# Weighing mutations in a minibinder against an N-acetyltransferase domain

The target was an N-acetyltransferase domain-containing protein from Pseudomonadota.

Target sequence: MPTELQFVWSGLDGLAPRDLYAMLKLRVDTFVVEQNCPYPELDGKDQDALHLRVLEDGELAAYLRVLPPVDDGPAQIGRVIVAPSHRGRKVGEKIMHEAIAHCRAHFPDRDIALSAQSHLKAFYGAFGFAPVSEEYVEDGIPHIDMRLAA

Starting minibinder sequence: SFERIAREIKDLLERAEDPQEAADIAFVDANLYFGRIYHAADEGDDEGVREALDRAAALSLEIVRLGEDSEADVEILRELLEQGIRVVEELEQ

In silico complex, binder last:
Amino acid sequence: MPTELQFVWSGLDGLAPRDLYAMLKLRVDTFVVEQNCPYPELDGKDQDALHLRVLEDGELAAYLRVLPPVDDGPAQIGRVIVAPSHRGRKVGEKIMHEAIAHCRAHFPDRDIALSAQSHLKAFYGAFGFAPVSEEYVEDGIPHIDMRLAA
Amino acid sequence: SFERIAREIKDLLERAEDPQEAADIAFVDANLYFGRIYHAADEGDDEGVREALDRAAALSLEIVRLGEDSEADVEILRELLEQGIRVVEELEQ
Repeated sequence: MPTELQFVWSGLDGLAPRDLYAMLKLRVDTFVVEQNCPYPELDGKDQDALHLRVLEDGELAAYLRVLPPVDDGPAQIGRVIVAPSHRGRKVGEKIMHEAIAHCRAHFPDRDIALSAQSHLKAFYGAFGFAPVSEEYVEDGIPHIDMRLAA
Repeated sequence: SFERIAREIKDLLERAEDPQEAADIAFVDANLYFGRIYHAADEGDDEGVREALDRAAALSLEIVRLGEDSEADVEILRELLEQGIRVVEELEQ
């Protein structure tokens, strides 16, 4: 059986209803339920975002969201998830490489920013992201802002 | 848009025949409206805030009525409702 991963970019309007539901469920199950962060996951930014889904045999293996730059700001990667069934298989590295390549192609003069959980600082650092803030607590979890220079 | 997303998830919920599937879809749907509360508040849309809270509350009650969710999931809904209520109360300012 091939284990080929498919990378699918879409705006929100390009998602069929079952795909839209699967994406939203993965985000809610991860951030609201698994991480026990009782705050609204769906922040109203999804309609203007680029959504990257990684599929394996039609199953949603991983996901992230890119907010295009506003004014002079960076592109922002967020909501990075590897589905529990696909963890430990380097899918997180692959989705990050795809997202960075996409941002480089579509926003070539812009930094890429993200807010990392502090325990993932080394993971994002491996792609060239560098810390740009002090550590802070968000929803009970330590975070640090990081940037990848254009 | 929010309206399109809400319509599509509502349609999926209405077609769900399995109670566990219905509860799962309703939980996602409630989270849409909880998020809408903050977005509408940022836009200054006071009516939108109240409507979103009303819909989130109705969905939360339906989820509890279905009885498929854990105590932890029900507590998450309660905390989100309390946050939404505080947003509405701030409109009175």

All structures and binding changes described here were computed, and none was confirmed by measurement.

## E8I/N31Q

The first mutant changed binder Glu8, which lay against target Pro17 from helix 1, and binder Asn31, which met target Val28 from helix 2. The predicted call on E8I/N31Q was far better than the starting design, and the mutant became the baseline, the best design so far.

Ile8 kept target Pro17 and added Leu20, while Gln31 stayed on target Val28. Binder Arg4 lost its hydrogen bond to the backbone of target Leu12. Isoleucine plausibly suited the nonpolar patch better than charged glutamate, but neither mutation was tested alone, so neither could take the credit.

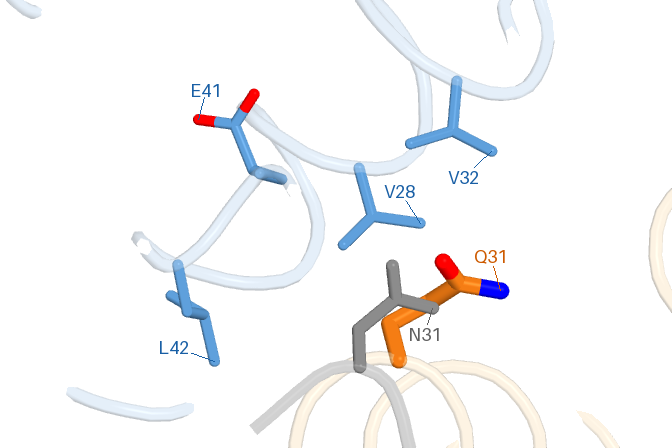
N31Q is shown with the old side chain in gray, the new one in orange, and target Val28, Val32, Glu41 and Leu42 in blue. Dashes in these pictures mark polar contacts in a single prediction; the text follows the consensus of the predictions, so the two can differ.

## I25V

Binder Ile25, in helix 2, rested against target Tyr21. After I25V, the modelled interface was plausibly less stable, and the baseline kept isoleucine.

Val25 still touched target Tyr21 and formed a backbone hydrogen bond to it. Valine is one carbon smaller, so it may have covered the aromatic ring less completely.

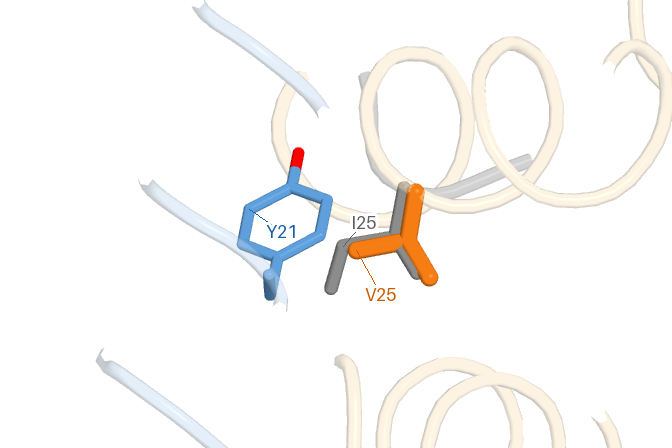
I25V is shown beside target Tyr21.

## I9K

Binder Ile9, in helix 1, also contacted target Tyr21. The I9K mutant was expected to show far weaker binding than the baseline and was set aside.

Lys9 could not be placed reliably, which left no contacts to interpret. One possible reason was the cost of pulling a charged amine out of water and into a nonpolar part of the interface.

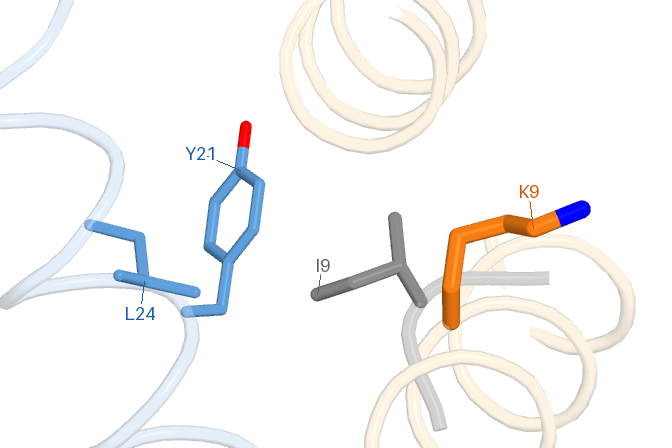
I9K is shown with target Tyr21 and Leu24.

## Y38F

Binder Tyr38, in helix 2, leaned on target Pro40. The Y38F mutation, which removed its hydroxyl, was predicted to be roughly neutral for affinity and was not carried forward.

Phe38 made the same contact. Aromatic rings often sit well against proline, and here the ring appeared to matter more than the hydroxyl.

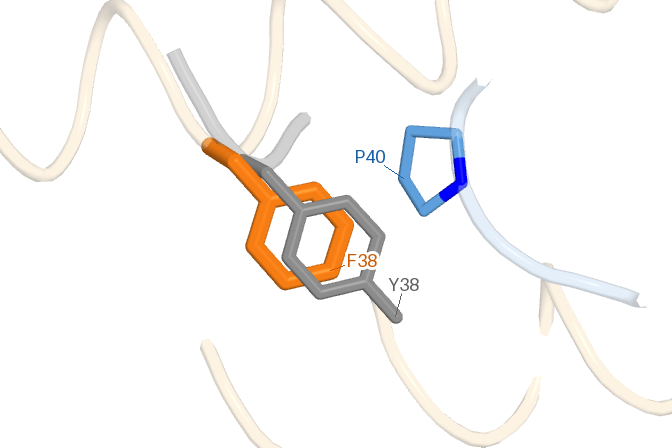
Y38F is shown next to target Pro40.

## L32M

Binder Leu32, in helix 2, met Leu42 in a target loop. With L32M, computed binding suffered, so leucine stayed.

Met32 still reached target Leu42, and the contacts alone did not explain the decline. Methionine is more flexible than leucine and may have given up more freedom to make a similar contact.

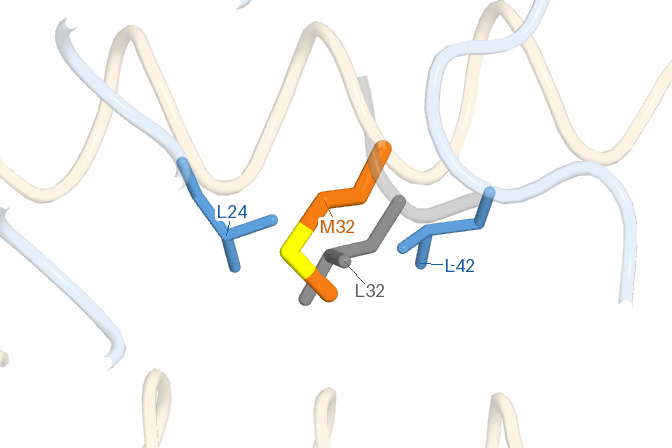
L32M is shown with target Leu24 and Leu42.

## A58D

Binder Ala58, in helix 3, had no consistent contact with the target. In the predictions, the A58D mutant seemed to bind about as strongly as the baseline, which remained unchanged.

Asp58 found no lasting partner either. The added negative charge probably lay too far from the interface to matter.

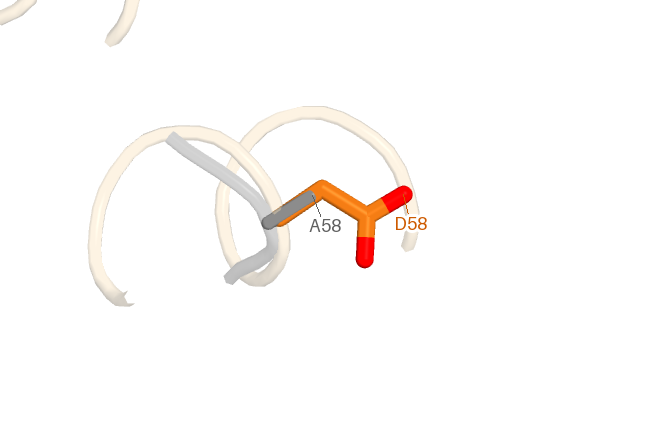
A58D is shown with no target residue near enough to draw.

## L12W

Binder Leu12, in helix 1, sat against target Arg18 and Tyr21. The predicted call on L12W was far worse, and the mutation was dropped.

Trp12 kept both partners, but its neighbors changed. Binder Ile8 lost target Leu20, binder Ile9 lost target Tyr21, and binder Arg4 lost its salt bridge to target Asp13. In exchange, Arg4 gained a hydrogen bond to the backbone of target Leu15, and binder Leu80 reached target Pro40. The bulky indole may have pushed helix 1 out of its close fit.

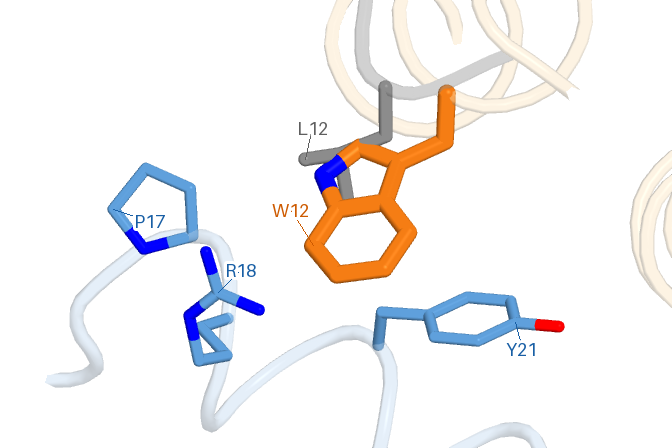
L12W is shown among target Pro17, Arg18 and Tyr21.

## I9L

Binder Ile9, the helix 1 neighbor of target Tyr21, was exchanged for its isomer leucine. The modelled interface after I9L was plausibly more stable, and this mutant became the baseline.

Leu9 only grazed target Tyr21, while binder Val28 gained contact with target Leu24. Binder Arg4 traded its salt bridge with target Asp13 for a hydrogen bond to the backbone of target Leu15, and binder Ile5 lost target Leu20. The local contact did not explain the gain. Moving the side chain's branch point while keeping it nonpolar may have let the helices settle more comfortably.

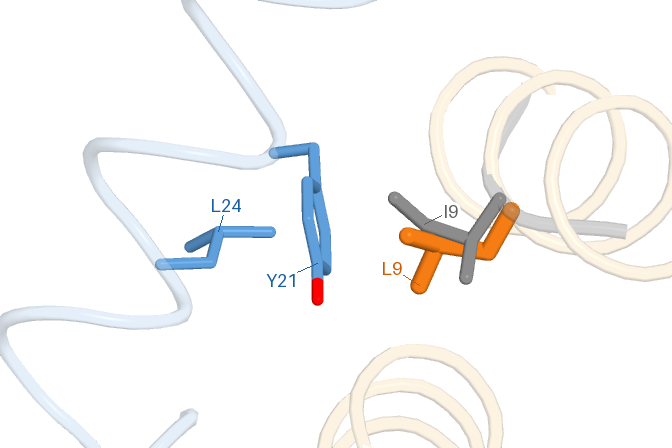
I9L is shown beside target Tyr21 and Leu24.

## D24N/Q83I

Binder Asp24, in helix 2, lay against target Lys25, and binder Gln83, in helix 4, hydrogen-bonded to the backbone of target Pro38. The D24N/Q83I mutant was expected to show weaker binding than the baseline, and neither mutation was kept.

Asn24 remained against target Lys25, whereas Ile83 lost the hydrogen bond and merely brushed target Pro38. Removing a negative charge near lysine, removing the hydrogen bond donor, or both could have been responsible.

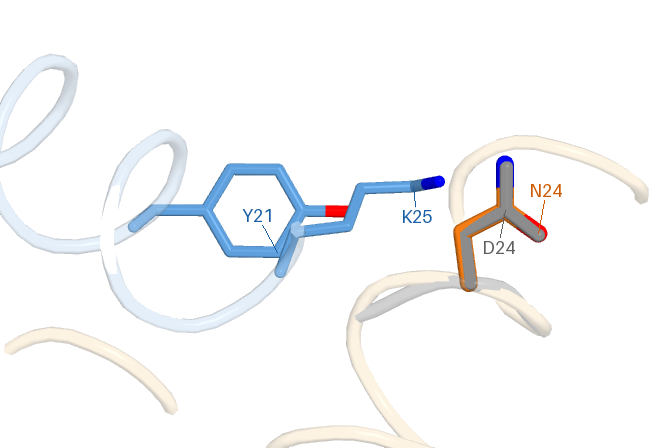
D24N is shown with target Tyr21 and Lys25.

## F27I

Binder Phe27, in helix 2, spanned target Val28 and Val33. The F27I mutation sharply reduced predicted affinity and was discarded.

Ile27 lost target Val33 and scarcely reached target Val28. Binder Gln31 gained a hydrogen bond to the backbone of target Glu41, and binder Phe34 met target Pro40, but these did not compensate. Isoleucine probably lacked the reach and flat face needed to cover both valines.

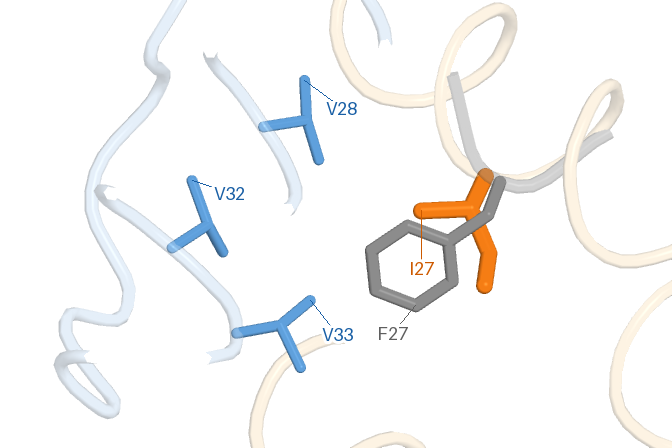
F27I is shown with target Val28, Val32 and Val33.

## E21L

Binder Glu21, in helix 2, formed a salt bridge with target Arg18. With E21L, computed binding suffered badly, and glutamate was retained.

Leu21 had no persistent target contact, although binder Ile5 regained target Leu20. The lost charge pair was the likely cause, since leucine offered the arginine no comparable attraction.

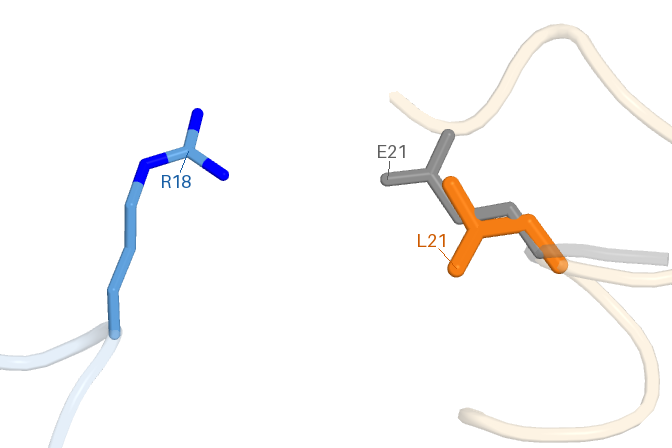
E21L is shown next to target Arg18.

## Q31K

Binder Gln31, in helix 2, had rested on target Val28 since the first mutant. In the predictions, the Q31K mutant seemed to bind far less strongly than the baseline, so glutamine stayed.

Lys31 touched target Val28 and Val32, but binder Phe27 lost both of its valine partners. Binder Phe2 and Ile5 gained target Leu42, and binder Arg4 swapped its bond to target Leu15 for the salt bridge to target Asp13. A long, positively charged side chain may have been hard to accommodate on this nonpolar surface, shifting the binder.

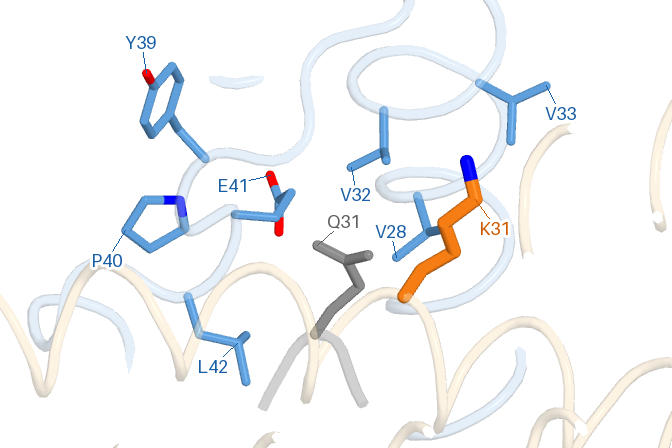
Q31K is shown with target Val28, Val32, Val33 and the stretch from Tyr39 to Leu42.

## D69R

Binder Asp69 lay in a loop and made no regular contact with the target. The predicted call on D69R, a charge reversal, was better, and the mutation joined the baseline.

Arg69 made glancing contact with target Asp29 and Val33, while binder His39 lost a hydrogen bond to the backbone of target Gly44. No salt bridge appeared, but charges act at a distance, so repulsion from target Asp29 may have given way to attraction.

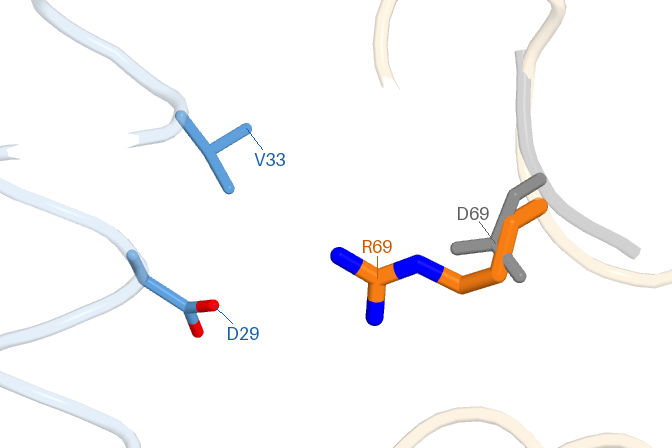
D69R is shown with target Asp29 and Val33.

## V28W

Binder Val28, in helix 2, nestled among target Tyr21, Leu24 and Lys25. After V28W, the modelled interface was plausibly far less stable, and valine was kept.

The prediction gave no trustworthy placement for Trp28. A site that enclosed a small valine probably had too little room for an indole, though no contacts were available to confirm this.

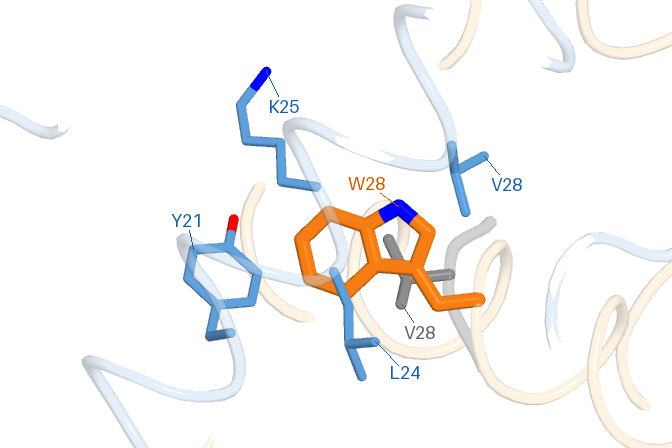
V28W is shown among target Tyr21, Leu24, Lys25 and Val28.

## D24F/F27Y

This mutant altered two binder residues in helix 2: Asp24, which met target Lys25, and Phe27, which covered target Val28 and Val33. D24F/F27Y was expected to show much weaker binding than the baseline and was not adopted.

Neither new side chain could be located with confidence. Phe24 replaced a negative charge near lysine with bulk, and Tyr27 added a hydroxyl where the partners had been nonpolar. Either might have hurt, and their effects could not be separated.

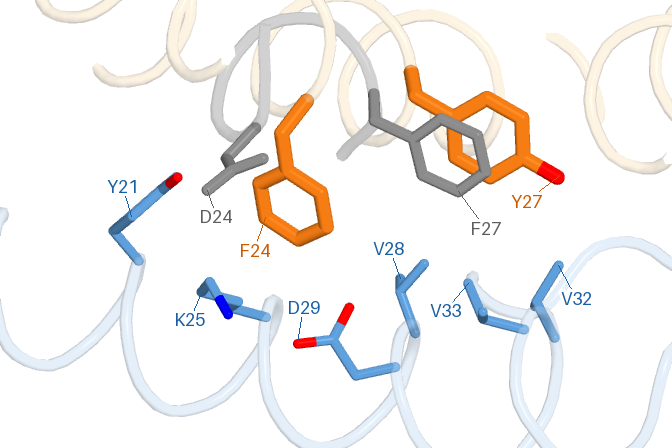
D24F/F27Y is shown with target Tyr21, Lys25, Val28, Asp29, Val32 and Val33.

## Q31R

Binder Gln31, still against target Val28, was changed to arginine. The Q31R mutation greatly reduced predicted affinity and was left out.

Arg31 contacted target Val28 and Val32 and hydrogen-bonded to the backbones of target Cys37, Pro38 and Tyr39. However, binder Arg4 lost its bonds to target Leu12 and Leu15, and binder Ile5 moved from target Leu12 to Leu42. As with lysine, fitting a long cation here appeared to disturb other parts of the interface, outweighing the richer local contacts.

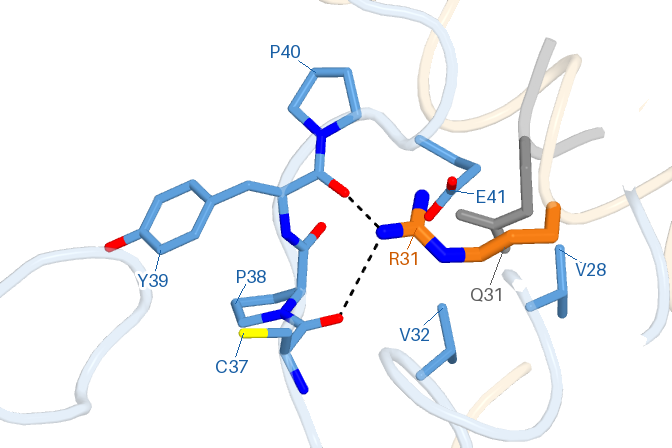
Q31R is shown with target Val28, Val32 and the stretch from Cys37 to Glu41.

## R4L/V28A

Binder Arg4, in helix 1, hydrogen-bonded to the backbones of target Leu12 and Leu15 and lay against target Asp13. Binder Val28 contacted target Tyr21, Leu24 and Lys25. With R4L/V28A, computed binding suffered heavily, and the baseline stood.

Leu4 only skimmed target Asp13, and Ala28 made faint contact with target Tyr21 and Leu42. Leucine's side chain could not donate hydrogen bonds, and alanine probably left a gap, but each mutation's share of the loss was unknown.

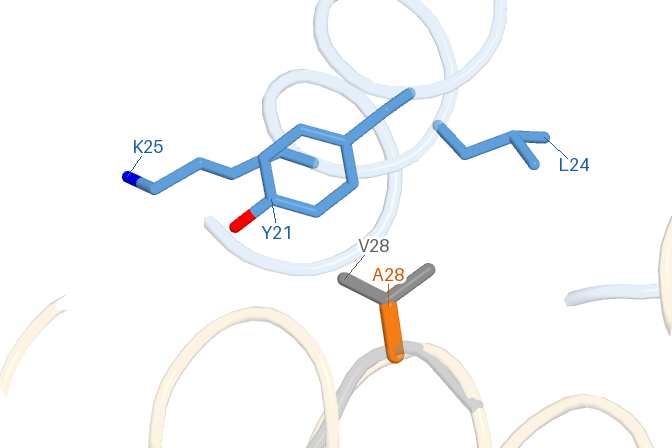
V28A is shown with target Tyr21, Leu24 and Lys25.

## F27N

Binder Phe27, lying across target Val28 and Val33, was replaced by the smaller, polar asparagine. In the predictions, the F27N mutant seemed to bind less strongly than the baseline, which kept phenylalanine.

Asn27 lost target Val33 and hardly touched target Val28, while binder Gln31 gained target Val32. As with F27I, the missing ring was the likely cause. Isoleucine had cost more against its own baseline, which suggested that hydrophobicity alone was not enough here.

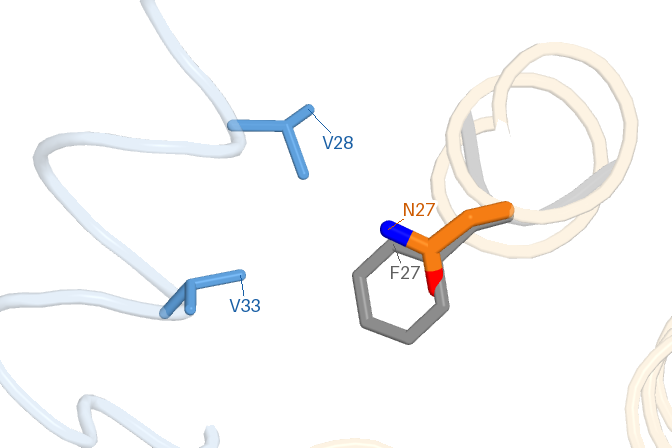
F27N is shown beside target Val28 and Val33.

## E8I/I9L/N31Q/D69R

The best design overall carried E8I/I9L/N31Q/D69R. It was predicted to bind far better than the starting design, and its interface was modelled with confidence.

Final minibinder sequence: SFERIARILKDLLERAEDPQEAADIAFVDAQLYFGRIYHAADEGDDEGVREALDRAAALSLEIVRLGERSEADVEILRELLEQGIRVVEELEQ

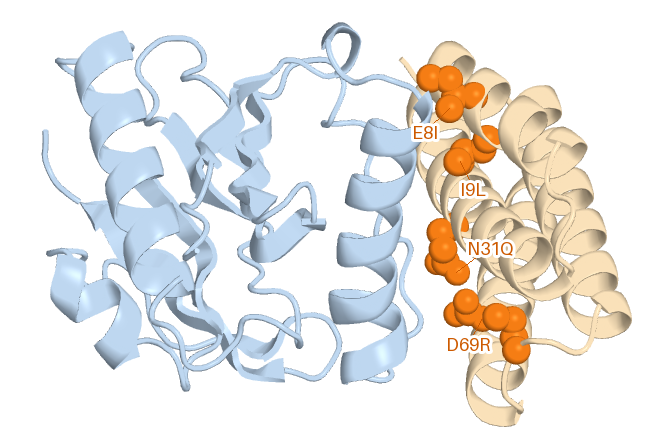
The final complex is shown with the target in pale blue, the binder in pale orange and the side chains of E8I/I9L/N31Q/D69R as orange spheres.

## What the predictions favored for this target

The predictions favored closely fitted nonpolar side chains along the target's helical surface. Binder Leu9, Leu12, Ile25 and Val28 surrounded target Tyr21, and binder Ile8, introduced together with Gln31, covered target Pro17 and Leu20. Binder position 27 did best with phenylalanine across target Val28 and Val33, and position 32 with leucine against target Leu42. At binder position 38, either tyrosine or phenylalanine served against target Pro40.

Around that core, the predictions favored complementary charges, with binder Glu21 paired to target Arg18 and binder Arg69 near target Asp29. The best design also kept binder Asp24 beside target Lys25, and binder Arg4 and Gln83 as hydrogen bond donors to the target backbone, although these positions were changed only in double mutants.

The changes to avoid in the binder, according to the predictions, were tryptophan at 12 or 28, lysine at 9, lysine or arginine in place of neutral Gln31, smaller side chains at 25 or 27, and loss of the acid at 21. Extra contacts at one position were no guarantee of stronger predicted binding when they came at the expense of the surrounding fit.